The target is a bacterial arsenate reductase.

Target sequence: MTDRLYGIKNCDTVKKARKWLEAKGQQVTFVDFREQELSQDTLKAWVERIGWEAVLNKRSTSFRALDDADKQDIDSAKAISLMLANPTLIKRPVLTRGQDVMTGFKEADYQAWFGL

Starting nanobody, numbered sequentially along the chain: QVQLQESGGGLVQAGGSLRLSCAASGSISGIVYMGWYRQAPGKEREFVAAIFNGDSTNYADSVKGRFTISRDNAKNTVYLQMNSLKPEDTAVYYCAVSLGRSGALIYWGQGTQVTVSS

In silico complex, binder last:
Amino acid sequence: MTDRLYGIKNCDTVKKARKWLEAKGQQVTFVDFREQELSQDTLKAWVERIGWEAVLNKRSTSFRALDDADKQDIDSAKAISLMLANPTLIKRPVLTRGQDVMTGFKEADYQAWFGL
Amino acid sequence: QVQLQESGGGLVQAGGSLRLSCAASGSISGIVYMGWYRQAPGKEREFVAAIFNGDSTNYADSVKGRFTISRDNAKNTVYLQMNSLKPEDTAVYYCAVSLGRSGALIYWGQGTQVTVSS
């Protein structure tokens, strides 16, 4: 089963996660949001698994730059549309294995994910 | 707010078994995983077992084959069956719940003592 780490290569949180993975000898396939188009089906699966609030980064510069109408009354469908139009709105990193998905980097979460 | 109710700890002889439970309640939509960590005196907290929302499980090497994690989704409850217990399993066991929400912290239980006598 292949672990995938999605993000933007130069993002601080992504760098922290990659450093931790290297230090622990864990191999993942890195996927850069700016280099590969994320399919609607993949994004829908993430949202269905952990909820749109776990996937959409409302604290990002990209989100804050949205028109006020775009920021109101967000649900799963609207969050997916926003993130498809602009993948920089997706929380980074996203770690996946089969149907399992989680966003962000916290050491305890990664310990659980890798059995360490 | 998330509330975690742990139970099932205690004193047991080496080779024995215990079953831990942890029920999560409150604002718990979007669970990424539920699991168990432990901390022995003078040591750092260490991962024990987790069960993810996609039903995969993981275990620390030190407990593989002896411990089994399971859950009851209807009750938002996770269980840890601990068999073939050893004195080195002695620790405070903490339930953990990770939510996927932005800025979500790992929520920790108060801990339950497990003591394995030789």
């Amino acid at each position: 089963m292949t672990d995938r780490l999605y993000g933007i290569k130069n993002c601080d949180t992504v760098k922290k996660a990659r450093k931790w993975l290297e230090a622990k000898g864990q191999q993942v396939t890195f996927v850069d949001f700016r280099e590969q188009e994320l399919s609607q089906d993949t994004l829908k699966a993430w949202v269905e698994r952990i909820g749109w609030e776990a996937v959409l980064n409302k604290r990002s510069t990209s989100f804050r730059a949205l028109d006020d109408a775009d920021k109101q009354d967000i649900d799963s469908a609207k969050a997916i549309s926003l993130m498809l139009a602009n993948p920089t709105l997706i929380k980074r990193p996203v770690l996946t294995r089969g149907q399992d998905v989680m966003t962000g980097f916290k050491e305890a979460d990664y310990q659980a994910w890798f059995g360490l | 707010q998330v509330q975690l109710q742990e139970s099932g700890g205690g004193l047991v002889q080496a080779g024995g078994s215990l079953r831990l439970s942890c029920a999560a309640s409150g604002s718990i939509s979007g669970i990424v995983y539920m699991g168990w960590y432990r901390q022995a005196p003078g040591k750092e907290r260490e991962f024990v077992a987790a069960i993810f929302n996609g039903d995969s499980t993981n275990y620390a090497d030190s407990v593989k084959g002896r411990f089994t994690i399971s859950r009851d989704n209807a009750k938002n409850t996770v269980y840890l069956q601990m068999n073939s217990l050893k004195p080195e399993d002695t620790a405070v066991y903490y339930c953990a719940v990770s939510l996927g929400r932005s800025g979500a912290l790992i929520y920790w239980g108060q801990g339950t003592q497990v003591t394995v006598s030789s």

Structures and effects on binding alike are computed, so they are presumably sensible estimates, but none was measured.

The first mutant, G30Y/Y33D, was predicted to weaken binding greatly. In CDR1, G30 had only grazed target I50, while Y33 had lain against target D109 and A112 and hydrogen-bonded to D109. The mutant could not be placed reliably. An aspartate would remove the ring and set one carboxylate beside another, a plausible cause, though the bulk added at position 30 may also have mattered.

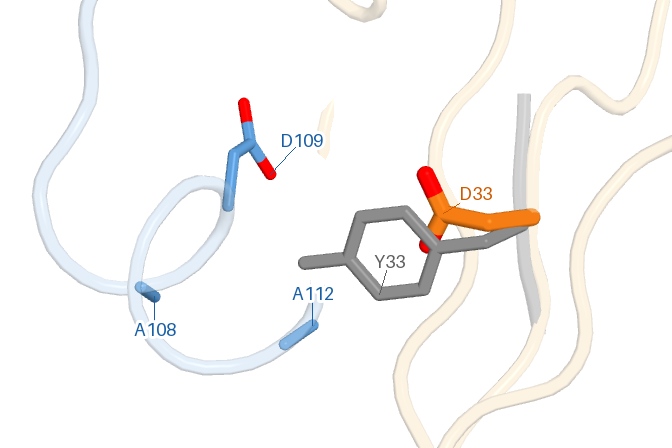
Y33D overlaid on the earlier pose near target A108, D109 and A112, with the old side chain gray, the new one orange and target residues blue. Dashes in these pictures mark polar contacts in a single prediction; the text follows the consensus of the predictions, so the two can differ.

F52L/A104E came out far behind the starting design in the prediction, with no convincing binding mode. F52 in CDR2 had rested on target D100, A112 and W113, whereas A104 in CDR3 had just reached target K106. Either the smaller side chain or the new charge could have been responsible.

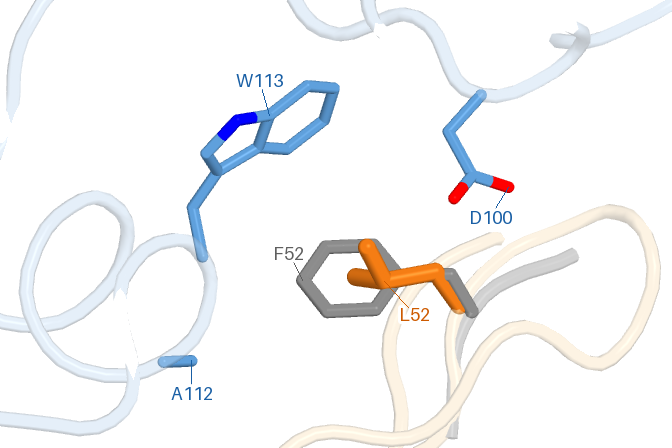
F52L overlaid on the earlier pose beside target D100, A112 and W113.

Y33N/L105I was also predicted to bind much more weakly. L105 in CDR3 had made no lasting contact with the target, so suspicion fell on position 33, although the complex was too uncertain to confirm it. Asparagine can donate a hydrogen bond, but offers little of the flat surface that tyrosine had laid over target D109 and A112.

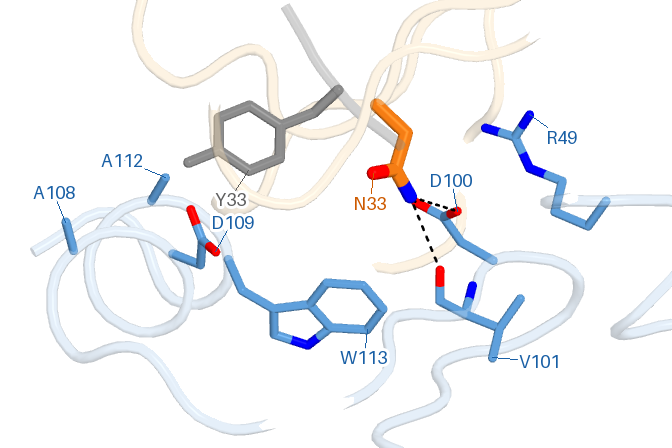
Y33N, with target residues including A108, D109 and A112.

With A50Y/Y59F, predicted binding fell sharply. These CDR2 residues had only brushed the target, A50 at A112 and Y59 at G115. No dependable pose emerged. A tyrosine may not fit in the space an alanine had occupied, though the loss of the Y59 hydroxyl was not tested separately.

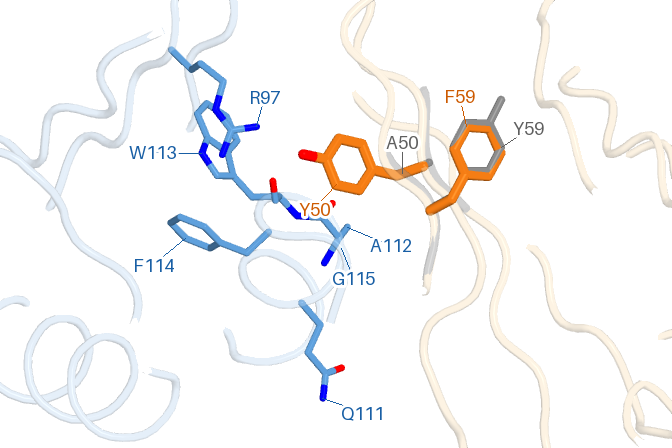
A50Y/Y59F overlaid on the earlier pose near target A112, W113, F114 and G115.

N58E, on its own, was predicted to weaken binding severely and left the pose undefined. N58 in CDR2 had hydrogen-bonded to the backbone of target A112 and W113 and leaned on G115. At the end of a helix, exposed carbonyls favor a donor such as the asparagine amide. Glutamate is longer, negative and unable to donate, which probably explains the loss.

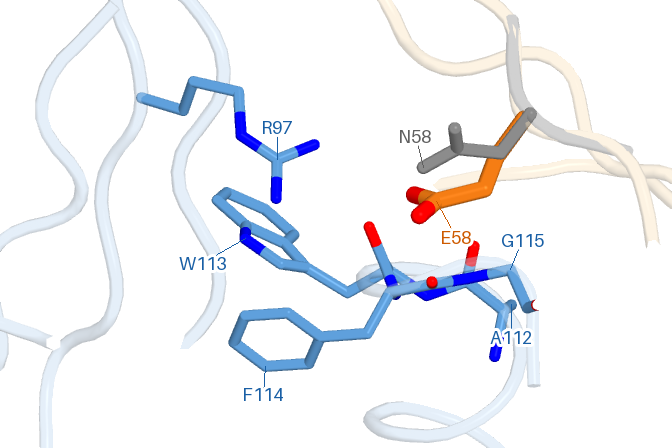
N58E overlaid on the earlier pose by target A112, W113 and G115.

Y33F/F52L was predicted to strengthen binding and became the working design. F33 gave up the hydrogen bond to target D109 but stayed against D109 and A112, and L52 retained the contacts with target D100, A112 and W113. Nearby, binder V32 now reached target D109 and binder A50 settled against target A112. The hydroxyl was evidently dispensable here, and the trimmed side chains may have allowed a closer fit, but neither mutation could be credited alone.

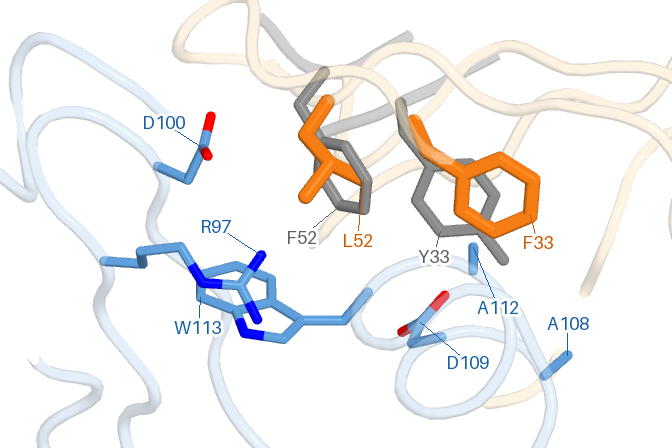
Y33F/F52L, with target residues including D100, D109, A112 and W113.

G100H/A104E came out far behind this working design in the prediction. Both CDR3 positions had been marginal, G100 skimming target A54 and K91, and A104 skimming target K106. With no reliable model of the mutant complex, the contacts gave no explanation.

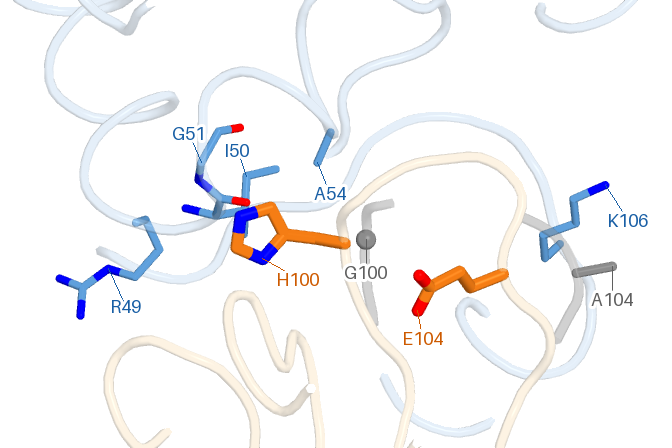
G100H/A104E overlaid on the earlier pose near target I50, A54 and K106.

For L52V/G100S, the prediction was a large loss of binding and no settled pose. Valine is shorter than leucine and branches close to the backbone, so it may have failed to span target D100, A112 and W113. The serine, replacing a flexible glycine near target A54, could also have altered CDR3.

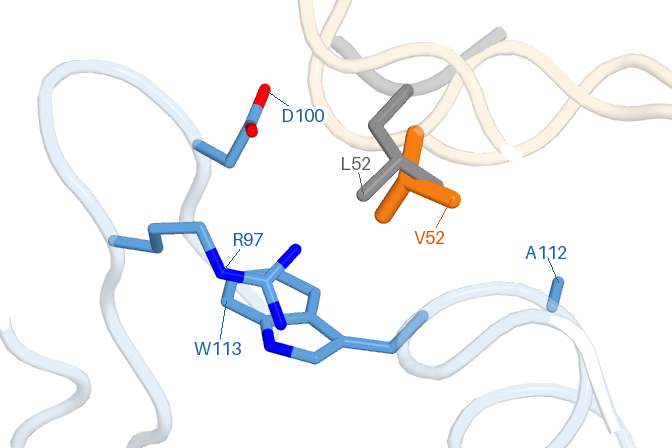
L52V overlaid on the earlier pose beside target D100, A112 and W113.

V32I/N53D was predicted to weaken binding markedly, and the mutant found no clear position on the target. V32 in CDR1 had sat against target M102 and D109. N53 in CDR2 had lain along target R49, hydrogen-bonding to it through its own backbone, and had also bonded to the backbone of target V101. Aspartate might seem suited to an arginine, but it lacks the amide donor and would lie near target D100. Crowding by the isoleucine was another possibility.

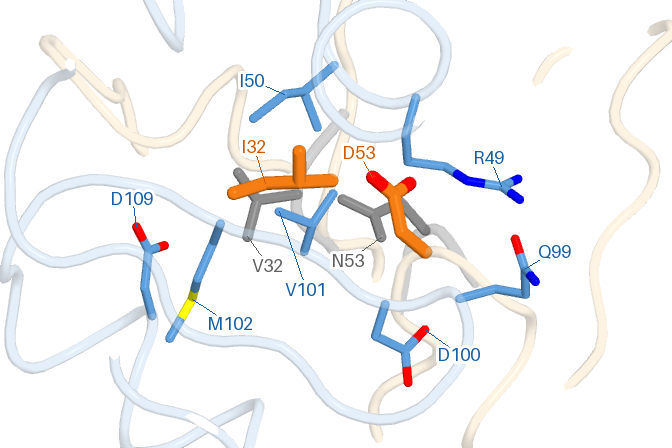
V32I/N53D overlaid on the earlier pose near target R49, V101, M102 and D109.

L52V/G54I fell far behind in the prediction, again without a trustworthy complex. Besides shortening the side chain that faced target W113, it replaced the CDR2 glycine whose backbone had hydrogen-bonded to target D100. A branched residue could distort that turn, though L52V had not been tried alone and the blame could not be divided.

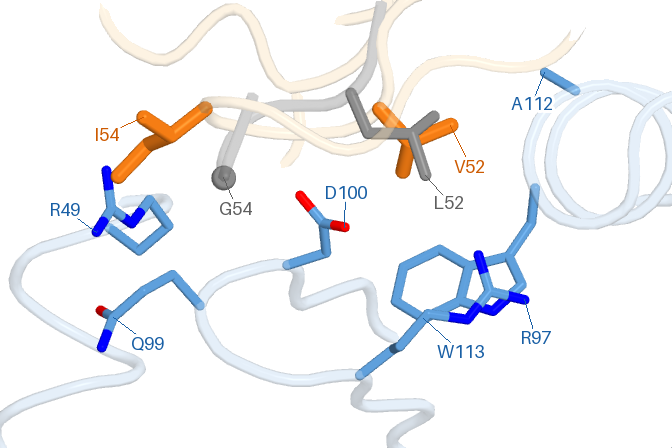
L52V/G54I overlaid on the earlier pose near target Q99, D100, A112 and W113.

A104E by itself was predicted to weaken binding greatly. The alanine had made only glancing contact with target K106, and one might have expected a glutamate to pair with that lysine, yet no credible pose formed. The contacts did not explain this, but the result made A104E a suspect in both earlier mutants that contained it.

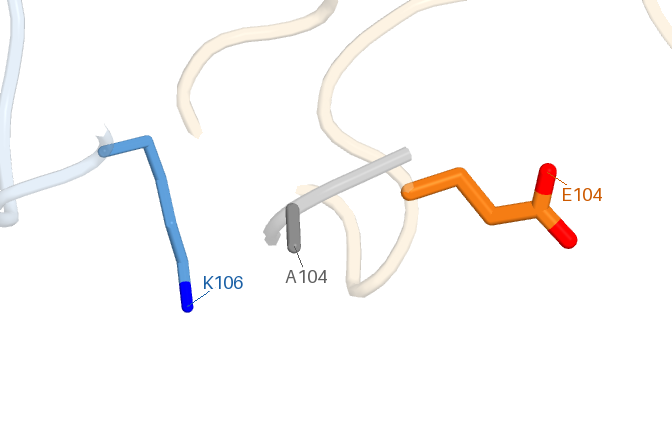
A104E overlaid on the earlier pose next to target K106.

Predicted binding dropped steeply with F33L/S56F, whose placement was uncertain. The mutant lost both the ring over target D109 and A112 and the CDR2 hydroxyl that had hydrogen-bonded to target D100. Phenylalanine at position 56 would put a large nonpolar group beside that carboxylate, so either change was a reasonable culprit.

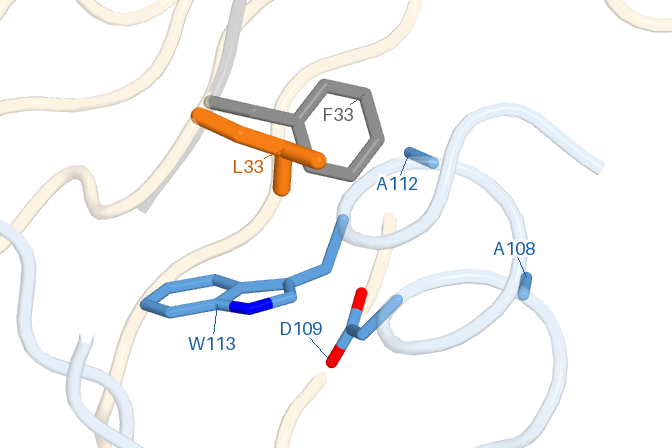
F33L, with target A108, D109, A112 and W113.

G54S/I106V came out far behind in the prediction, and the nanobody adopted a different pose. Where G54 had bonded to target D100, S54 bonded to target D109 through both backbone and side chain. In CDR3, I106 had rested on target A108, but V106 lay against target R49. These new contacts belonged to a rearranged complex and apparently did not make up for the old ones.

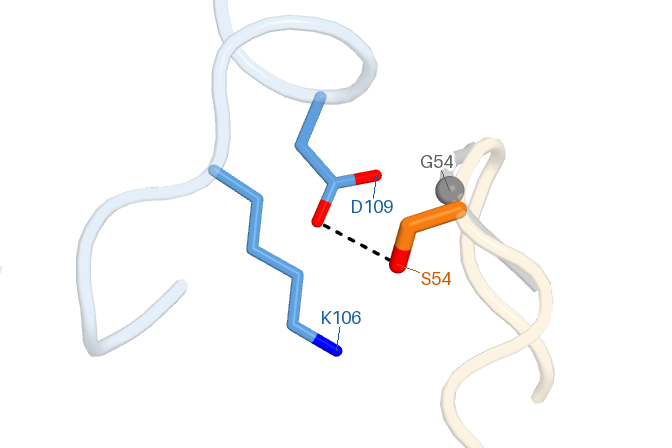
G54S near target K106 and D109, with the previous binder overlaid on the new pose.

F33L/G54A was predicted to weaken binding, though less drastically. L33 kept target A112 but no longer reached D109. Binder A54 preserved the backbone bond to target D100 and added packing against R49, Q99 and D100. Binder N53 traded its backbone bond to target R49 for one to D100, while V32 lost target D109 and L52 lost target A112. The added contacts thus seemed not to repay a looser fit along the target helix.

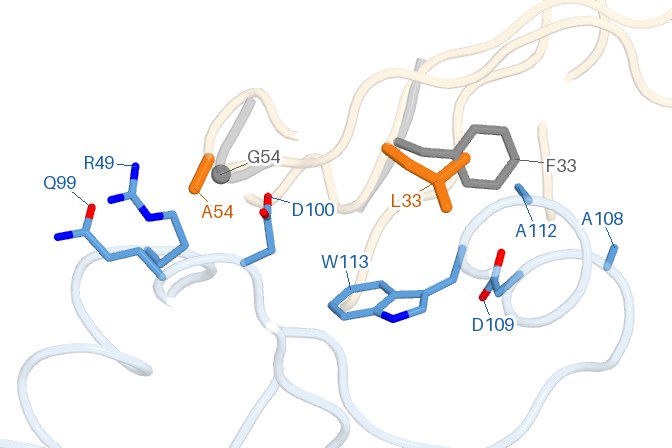
F33L/G54A, with target residues including R49, Q99, D100, D109 and A112.

M34R/A104E came out ahead in the prediction and was carried forward as the working design. Position 34 in CDR1 had no persistent target contact before or after, and E104 merely grazed target K106, as the alanine had, so the contacts did not account for the gain. Since A104E alone had done so poorly on the same background, R34 evidently changed its effect, perhaps through loop conformation or charge balance. M34R was never tested alone.

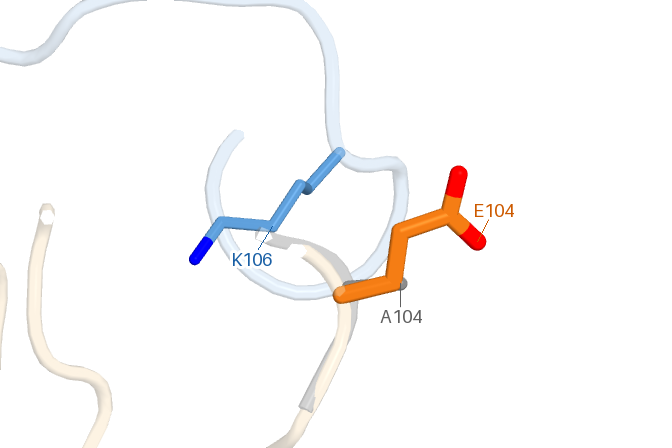
A104E beside target K106.

N53V/G100L was predicted to bind far more weakly than the new working design and gave no interpretable pose. Valine could not reproduce the side-chain hydrogen bond from N53 to the backbone of target V101, and might lie differently against target R49. Leucine also added bulk to CDR3 near target A54, with an effect that could not be separated.

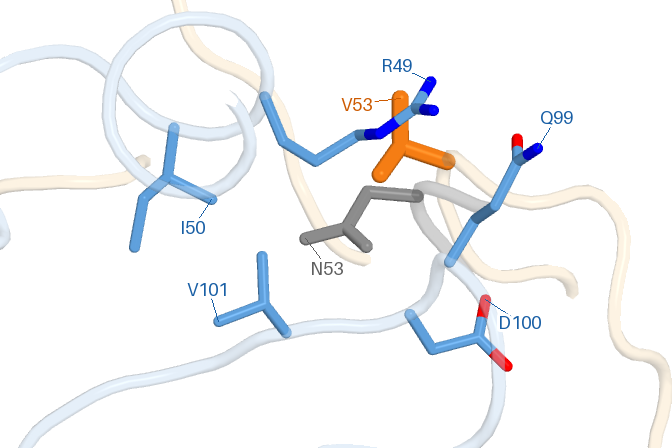
N53V overlaid on the earlier pose near target R49, D100 and V101.

L52R/L105Y led to a large predicted loss of binding, with the complex unresolved. L52 had fitted against target D100, A112 and W113, while L105 had only brushed target K106. Arginine could in principle pair with D100, but a long, charged side chain may be hard to accommodate against the alanine and tryptophan. The tyrosine may have contributed too.

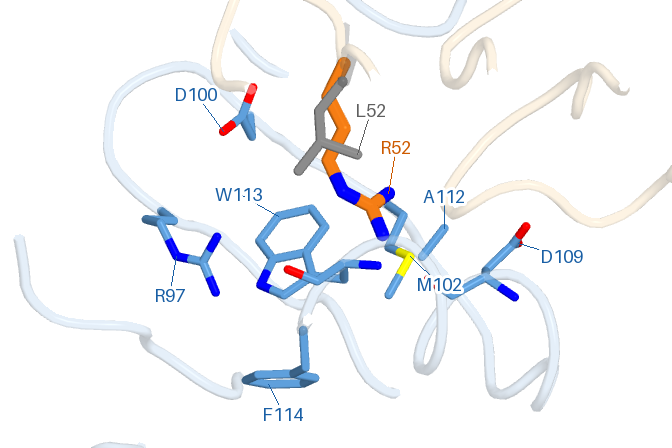
L52R overlaid on the earlier pose among target residues including D100, A112 and W113.

I106P was predicted to weaken binding substantially and shifted the nanobody into another pose. The isoleucine had packed against target A108, whereas the proline met target R49. Both this mutant and the one carrying I106V had changed pose, suggesting that the full isoleucine helps hold CDR3 in place. Proline would also constrain the backbone and remove its amide hydrogen.

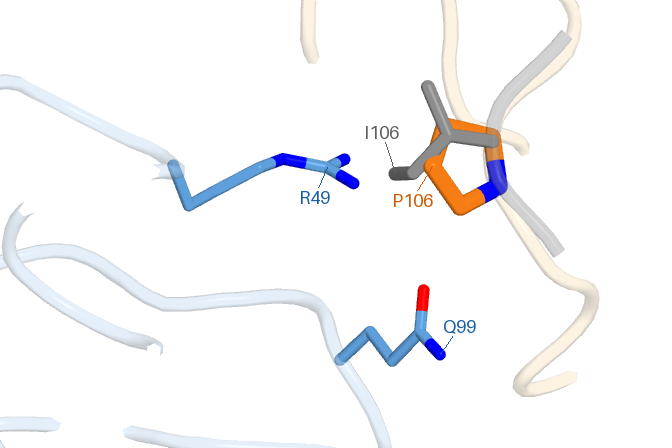
I106P near target R49 and Q99, with the previous binder overlaid on the new pose.

G100H, made alone, was predicted to strengthen binding and became the working design. The glycine had scarcely reached target A54, but the histidine packed against target I50, A54, M102 and T103 and hydrogen-bonded to the backbone of T103. Its ring appeared to fill an unused, largely nonpolar recess while satisfying a polar group there. The earlier loss with G100H/A104E, in the absence of R34, may therefore have owed more to the glutamate.

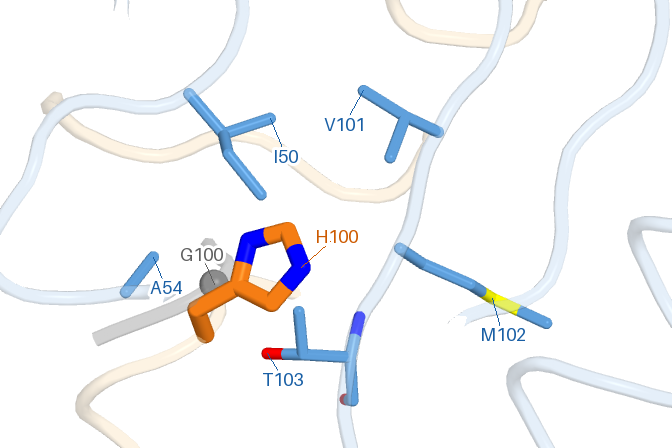
G100H, with target I50, A54, V101, M102 and T103.

The best design overall, Y33F/M34R/F52L/G100H/A104E, came out far ahead of the starting nanobody in the prediction and had a confidently modelled interface.

Final sequence: QVQLQESGGGLVQAGGSLRLSCAASGSISGIVFRGWYRQAPGKEREFVAAILNGDSTNYADSVKGRFTISRDNAKNTVYLQMNSLKPEDTAVYYCAVSLHRSGELIYWGQGTQVTVSS

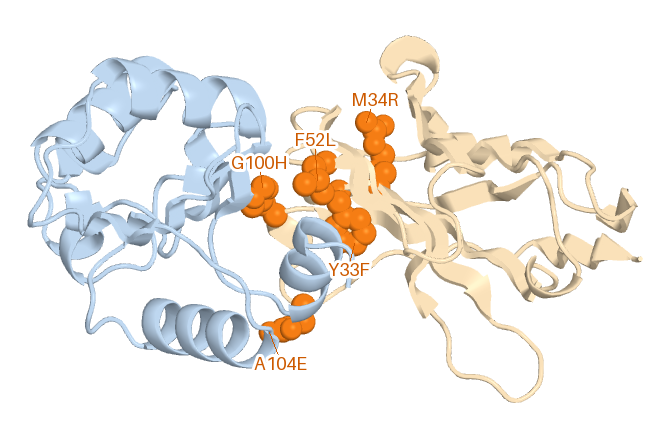
The final complex, with the target pale blue, the binder pale orange and the side chains that differ from the start as orange spheres.

For this target, the predictions favor nonpolar packing along the helix carrying A108, D109, A112 and W113. On the binder, that means an aromatic ring at 33, with no need for a hydroxyl, leucine at 52 alongside that phenylalanine, valine at 32 and isoleucine at 106. They also favor small, neutral hydrogen-bonding residues in CDR2: N53 toward the backbone of target V101, G54 and S56 toward target D100, and N58 toward the backbone of target A112 and W113. In CDR3, histidine at 100 suits the recess by target I50, A54 and M102, while S98 and the G103 backbone bond to target K106 in the final model.

The predictions argue against glutamate at binder position 58, proline at 106, and glutamate at 104 without R34. Less certainly, because the mutations came in pairs, they disfavor losing the ring at 33, valine or arginine at 52, replacing N53 or G54, and bulky residues at 50 or 56. A nearby opposite charge on the target was not in itself a reliable guide to better predicted binding.